The target is a bacterial plasmid stabilization protein: MKIDFKKSFSRDLKEINDKDIMQKVKAVINSIENTPNLMEIKNVKQLTSSGKYYRIRIGDYRMGIKLENEIVVFVRFLHRKEIYRYFPF

The starting design is a 64-residue minibinder: MSEDDLKTIYSVIASATRQALETLERLKSEELSGEEEKRAIEDIVSYLENGAFLVKLFLSDDNQ

Predicted complex (target, then binder):
């Protein structure tokens, strides 16, 4: 699938000091770009009935993504205790 | 560096440059206040810096 990035996503990643988490983030991004169907990604969950907002579990972190015009937009990358305060709304 | 990493690097560059250019086009075509203008310039810088960060993340794999 085609991918795009919000500046908030990179800002969130800069706060992470865990190399294993970063490698998993890279692997997930590669997998999304190479899949025809977002629901084939491991640990993906749809957050809204509209089918636009999803999260992917990566350890104690959550990757917030938006599906817009057949493009996957990487929006947030936050700890599981914090992500639903800022994402999707 | 894998072919997947290179494909993602191209996508990151395309995303960052497109967003920066769109913001620059707004600066040129719209009447913005001084504060709005400063914020738009800061957004361009952020798009480019964040793009560079993501590219470097994918570049470091093959040399580790």
């Amino acid at each position: 699938m085609k991918i795009d990035f919000k500046k908030s996503f990179s800002r969130d990643l800069k706060e992470i000091n865990d190399k294993d988490i970063m490698q998993k983030v890279k692997a997930v991004i590669n997998s999304i770009e190479n899949t025809p169907n977002l629901m084939e990604i491991k640990n993906v969950k749809q957050l809204t009935s509209s089918g636009k907002y999803y999260r992917i579990r990566i350890g104690d972190y959550r990757m917030g993504i938006k599906l817009e015009n057949e493009i996957v937009v990487f929006v947030r990358f936050l700890h599981r205790k914090e992500i639903y305060r800022y994402f999707p709304f | 560096m894998s072919e997947d990493d290179l494909k993602t690097i191209y996508s990151v560059i395309a995303s960052a440059t497109r967003q920066a250019l769109e913001t620059l086009e707004r600066l040129k075509s719209e009447e913005l206040s001084g504060e709005e203008e400063k914020r738009a310039i800061e957004d361009i810088v952020s798009y480019l810096e964040n793009g560079a960060f993501l590219v470097k993340l994918f570049l470091s794999d093959d040399n580790q």

The site combines a target strand (I3, D4, F5) with helical surface that carries hydrophobic side chains (F9, L13, M22, I29) and polar ones (including K7, S10, K14, K26, N30, E33, N34). Binder helix 1 runs past the strand and target N30, E33 and N34, while helix 2 reaches from target K7 across to K26 and I29.

All structures here are computed, and each change in binding is a model's judgment of the interface, not a measurement. Each candidate is compared with the baseline, the best design so far.

Swapped into the baseline, N50->D is predicted to impair binding. On helix 2, N50 rests against target S10 and hydrogen-bonds to target K14. Aspartate keeps the first contact and turns the second into a salt bridge, which may not repay the cost of stripping water from a charged group.

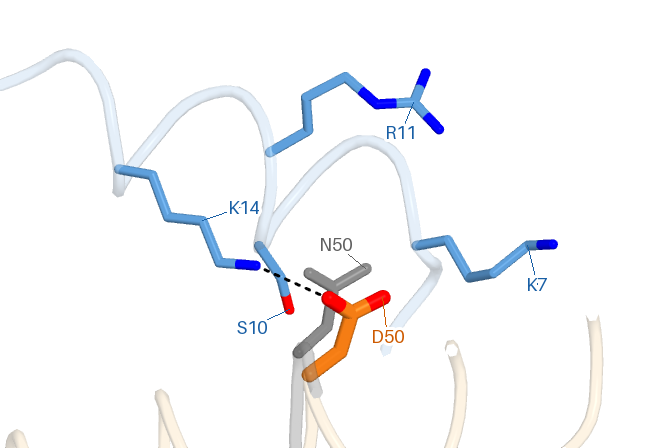
N50->D, with the old side chain in gray, the new one in orange, and target K7, S10, R11 and K14 in blue. Here and below, any dashes link polar atoms that lie close in one sampled model; only those that persist from model to model count as bonds in the text.

With T17->I, predicted affinity is maintained. Neither side chain at this helix 1 position makes a lasting contact with the target, and the baseline keeps threonine.

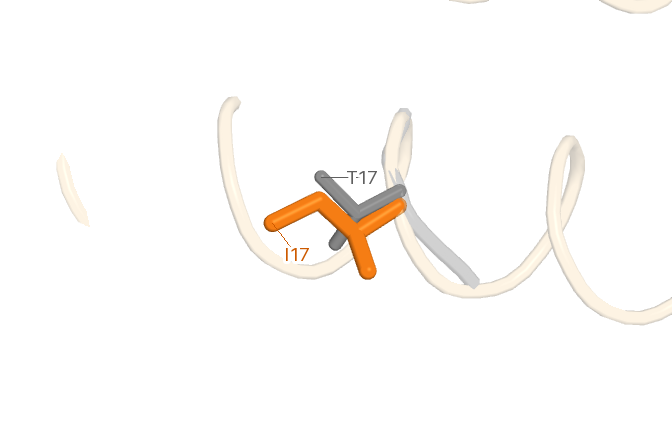
T17->I, with no target residue near enough to draw.

For the D4->S candidate, modelled binding is about level with the baseline. Serine still touches target N30 but loses the aspartate's hydrogen bond to target N34. A new backbone hydrogen bond from binder S60 to target K26 may compensate. The mutation is not kept.

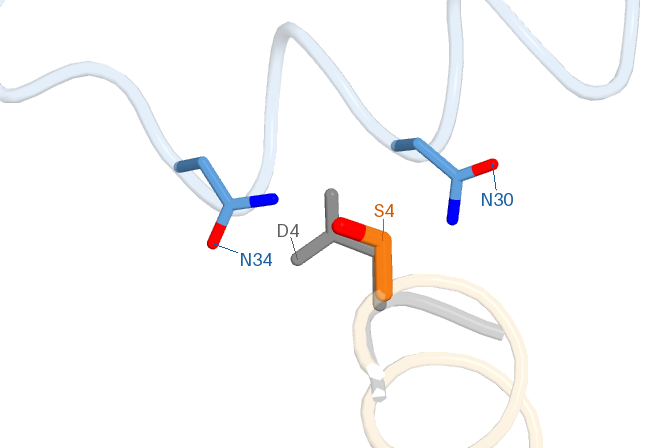
Binder D4->S beside target N30 and N34.

In the S11->F candidate, the binder's predicted hold is weaker. S11, on helix 1, sits against target I3 and hydrogen-bonds to target E33. The ring touches target K2, I3 and E33 but cannot make that bond, and binder K7 loses its bond to target N34. Extra surface seems a poor substitute for these polar links.

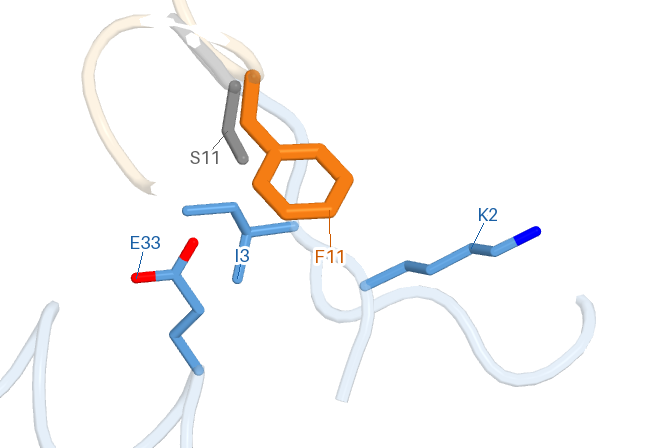
S11->F with target K2, I3 and E33.

The computed effect of L54->Y on binding is negative. The helix 2 leucine leans on target F5; tyrosine also reaches target F9, S10 and L13 and hydrogen-bonds to S10. Binder N50 gains hydrogen bonds too, but helix 1 loses contacts, including the salt bridge from R18 to target D4. The larger ring may shift how the whole binder sits.

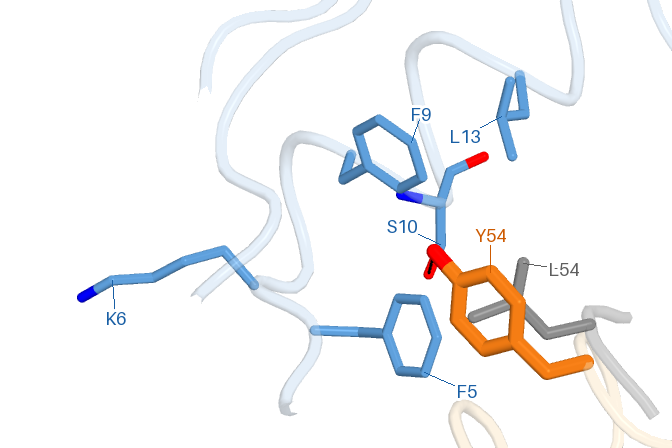
L54->Y among target F5, K6, F9, S10 and L13.

The model estimates that D61->T leaves binding about the same. This loop residue only grazes the target, at K26 as aspartate and at Q23 as threonine, so little appears to be at stake. The baseline is still the starting design.

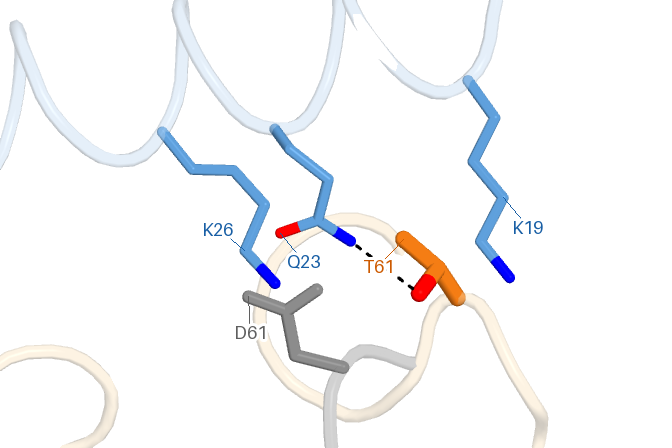
D61->T, with the old binder overlaid on the new pose, near target K19, Q23 and K26.

Introduced into the baseline, Y47->E is expected to impair binding. The helix 2 tyrosine lies against target K7, whereas glutamate finds no stable partner despite its opposite charge. Lysine has a long hydrocarbon stem, and this position probably serves to cover it.

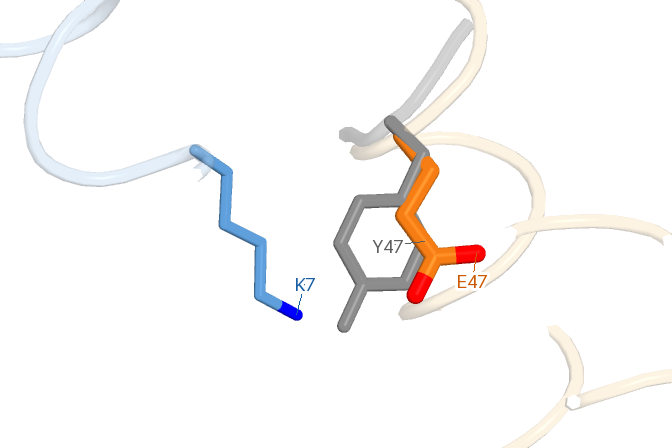
Y47->E next to target K7.

With V12->W, predicted affinity is far worse. The helix 1 valine contacts target F5, but with tryptophan the model cannot place the binder with confidence, so there are no new contacts to read. A plausible inference is that the indole is too large to fit against the strand.

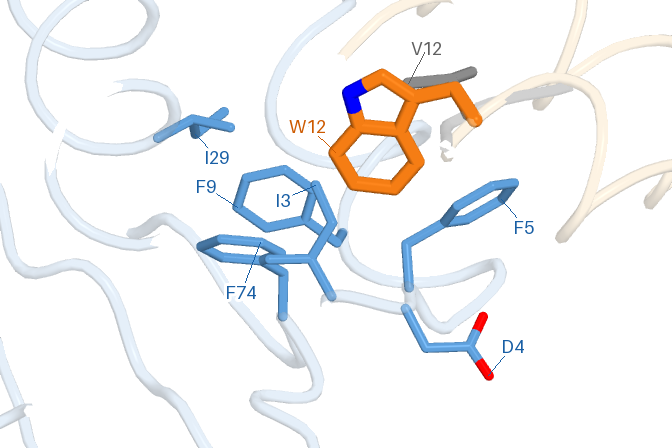
V12->W with target I3, D4, F5, F9, I29 and F74.

For S11->I, the computed result is a loss of binding relative to the baseline. Isoleucine keeps the contact with target I3 but gives up the hydrogen bond to target E33. Binder K7 also lets go of target E33 and N34, and binder T8 loses its backbone bond to E33. As with phenylalanine, replacing the hydroxyl with bulk appears to disturb a polar network.

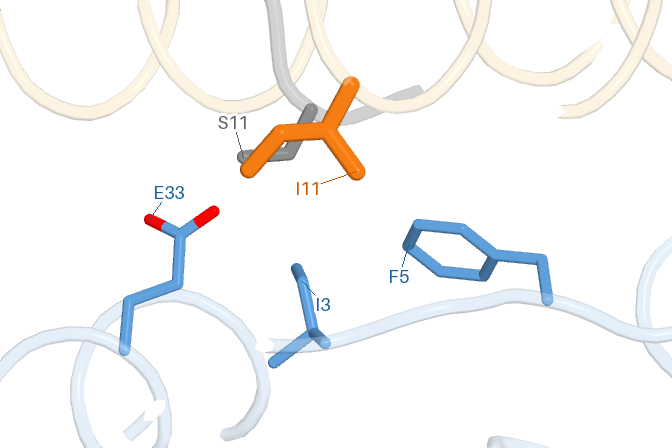
S11->I beside target I3, F5 and E33.

In the N50->A candidate, the modelled hold on the target is stronger. Alanine gives up the hydrogen bond to target K14, touches target K7, and bonds through its backbone to target S10, while binder D5 loses its bond to target N30. Taken with the aspartate result, this suggests that a small, neutral residue seats helix 2 better. This candidate becomes the baseline.

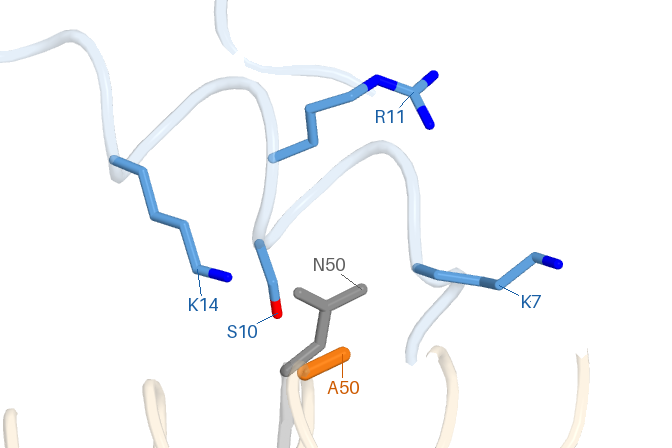
N50->A with target K7, S10, R11 and K14.

The predicted effect of L54->F is negative. In this baseline, leucine contacts target F5 and F9, and phenylalanine adds target S10 and L13. However, binder A50 loses its backbone bond to target S10, and binder S15 its bond to the backbone of target F5. Both aromatics tried here thus gain local contacts while losing others, which points to excess bulk.

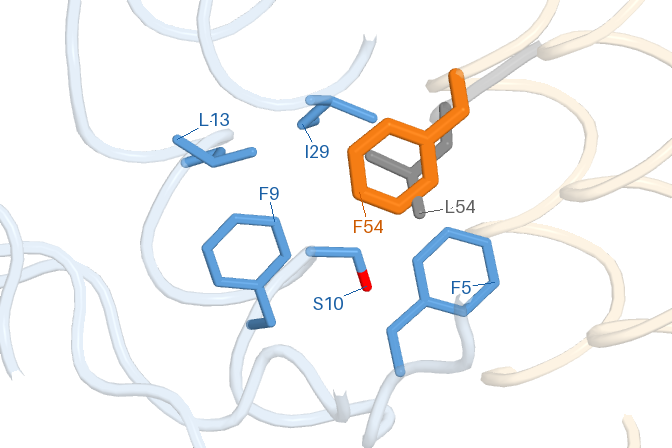
L54->F among target F5, F9, S10, L13 and I29.

The model estimates that Y47->L boosts binding. Leucine covers target K7 as tyrosine does. Elsewhere, binder D5 regains its bond to target N30, and binder S15 and A16 settle against target F5, although S15 loses its bond to that residue's backbone. Given the glutamate result, nonpolar contact seems to matter here, and a more compact side chain may fit better. The baseline now carries N50->A + Y47->L.

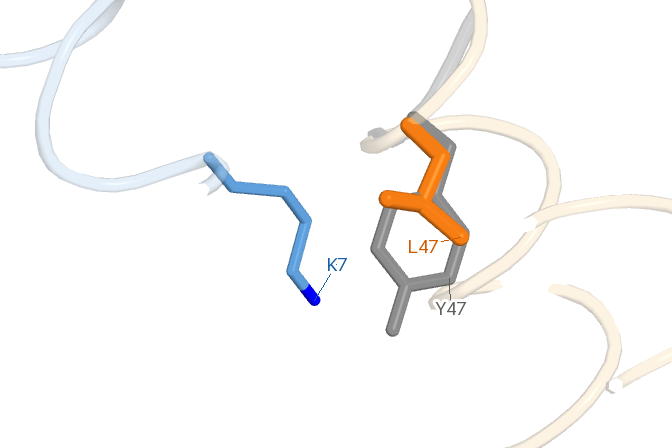
Y47->L next to target K7.

Placed in this baseline, D5->A does not appreciably alter predicted binding. The hydrogen bond to target N30 gives way to a glancing contact, so that bond looks dispensable. The baseline retains aspartate.

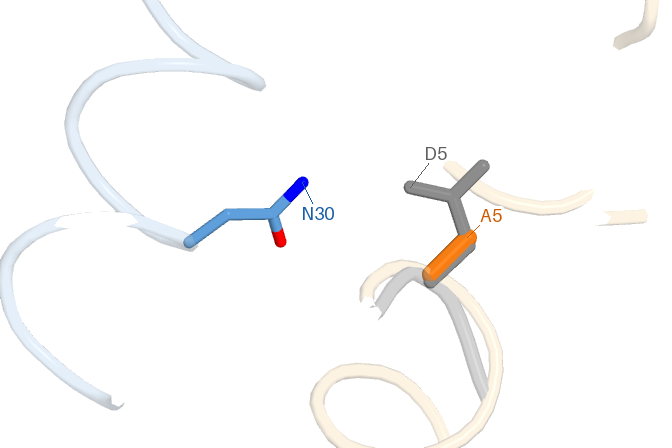
D5->A near target N30.

With V12->A, computed affinity improves. Valine by now only brushes target F5, and so does alanine. Binder S15 recovers its hydrogen bond to the F5 backbone, while binder S15 and A16 stop pressing on F5 and binder Q19 loses a bond to target D4. A smaller residue may let helix 1 align better with the strand, consistent with the tryptophan result. The mutation joins the baseline.

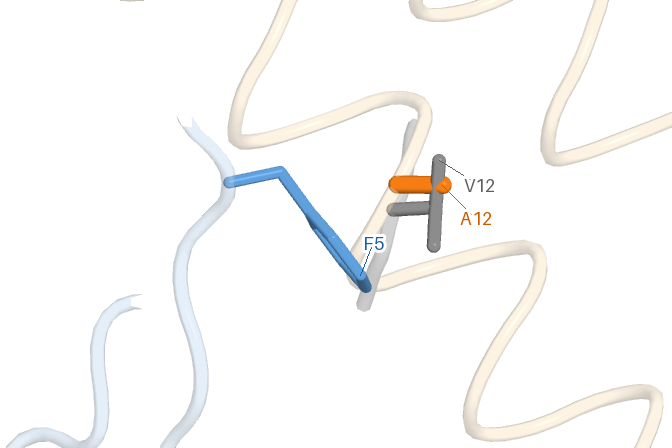
V12->A beside target F5.

For L6->K, the predicted result is parity with the baseline. Neither leucine nor lysine engages the target consistently from this helix 1 position, and the mutation is not carried forward.

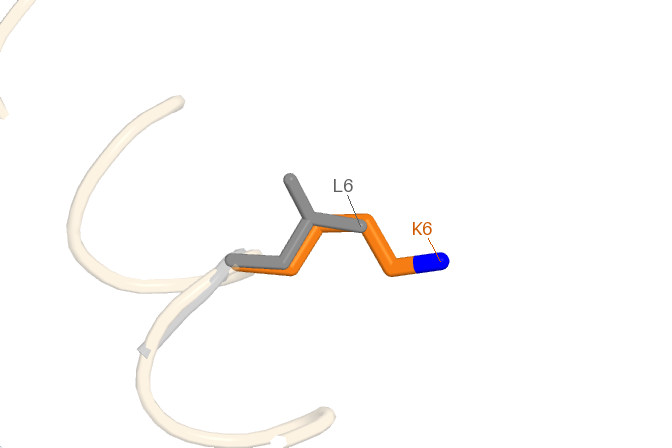
L6->K, with no target residue within drawing distance.

In the S15->K candidate, the expected hold is far weaker. Serine hydrogen-bonds to both target D4 and the backbone of target F5, whereas the lysine version yields no reliable bound arrangement. Lysine could in principle pair with that aspartate, but it is probably too long for a position so close to the strand.

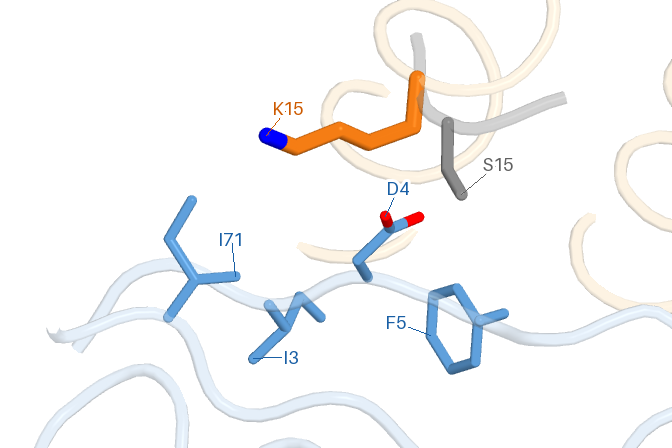
S15->K with target I3, D4, F5 and I71.

The modelled effect of F53->Q is negative. The helix 2 ring spans target S10, L13 and K14, and glutamine keeps only K14. Binder L57 also trades target M22 and K26 for L13. A new hydrogen bond from binder S46 to target K7 apparently cannot make up for the lost hydrophobic cover.

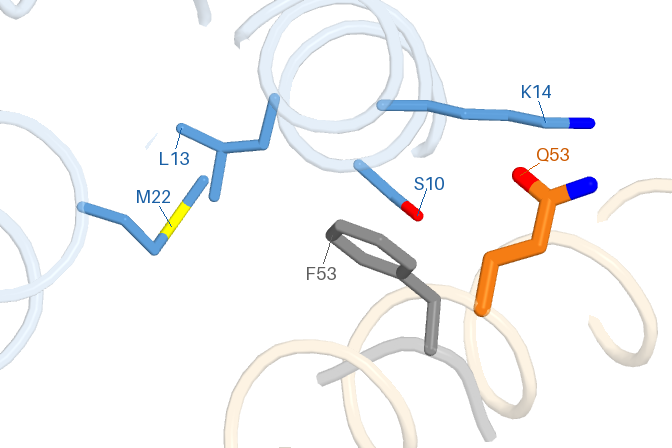
F53->Q among target S10, L13, K14 and M22.

The model estimates that S11->G greatly diminishes binding. Glycine loses both the contact with target I3 and the hydrogen bond to target E33, and it may also loosen helix 1. Since larger and smaller replacements all fare worse, serine's size and hydroxyl seem well matched to this spot.

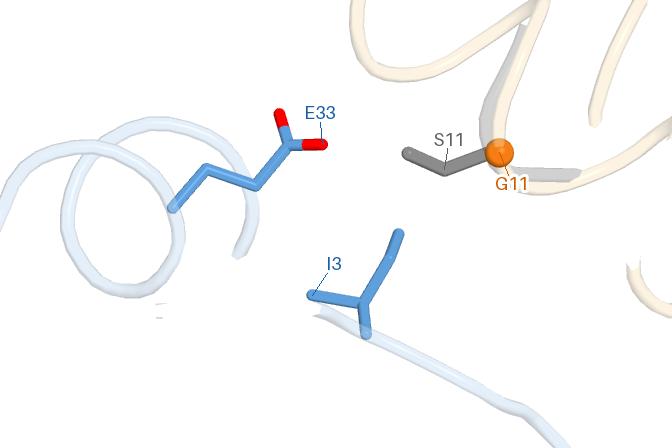
S11->G beside target I3 and E33.

The best design overall carries V12->A + Y47->L + N50->A and is predicted to bind far better than the start, with a confidently modelled interface: MSEDDLKTIYSAIASATRQALETLERLKSEELSGEEEKRAIEDIVSLLEAGAFLVKLFLSDDNQ

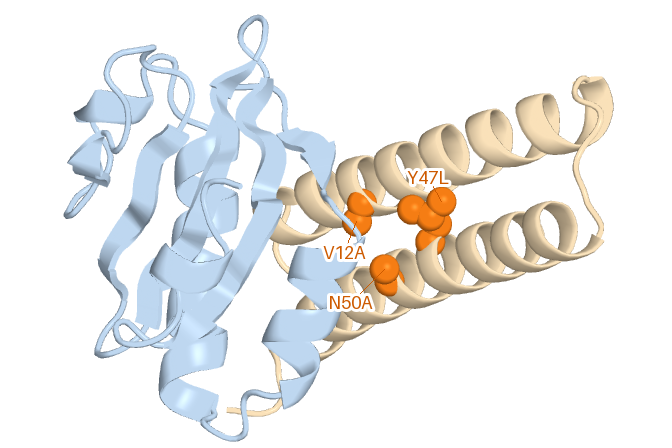
The final complex, with the target in pale blue, the binder in pale orange, and the side chains of V12->A + Y47->L + N50->A as orange spheres.

On binder helix 1, the predictions favor small residues facing the target strand: alanine at 12, and serines at 11 and 15 to bond with target E33, D4 and the F5 backbone. Binder K7, T8, R18 and Q19 add polar contacts, though no candidate tests them directly.

On helix 2, they favor nonpolar side chains of suitable size: leucine at 47 and alanine at 50 against target K7, phenylalanine at 53 over target L13 and K14, and leucine at 54 against target F5 and F9. Binder L57 and F58, also untested, extend this face to target M22, K26 and I29. The mutations tried at binder positions 4, 5, 6, 17 and 61 make little difference.

The predictions argue against bulk at binder positions 11, 12 and 54, glycine at 11, and glutamine in place of the ring at 53. They also disfavor the charges tried at 15, 47 and 50, even though an opposite charge lies nearby on the target in each case.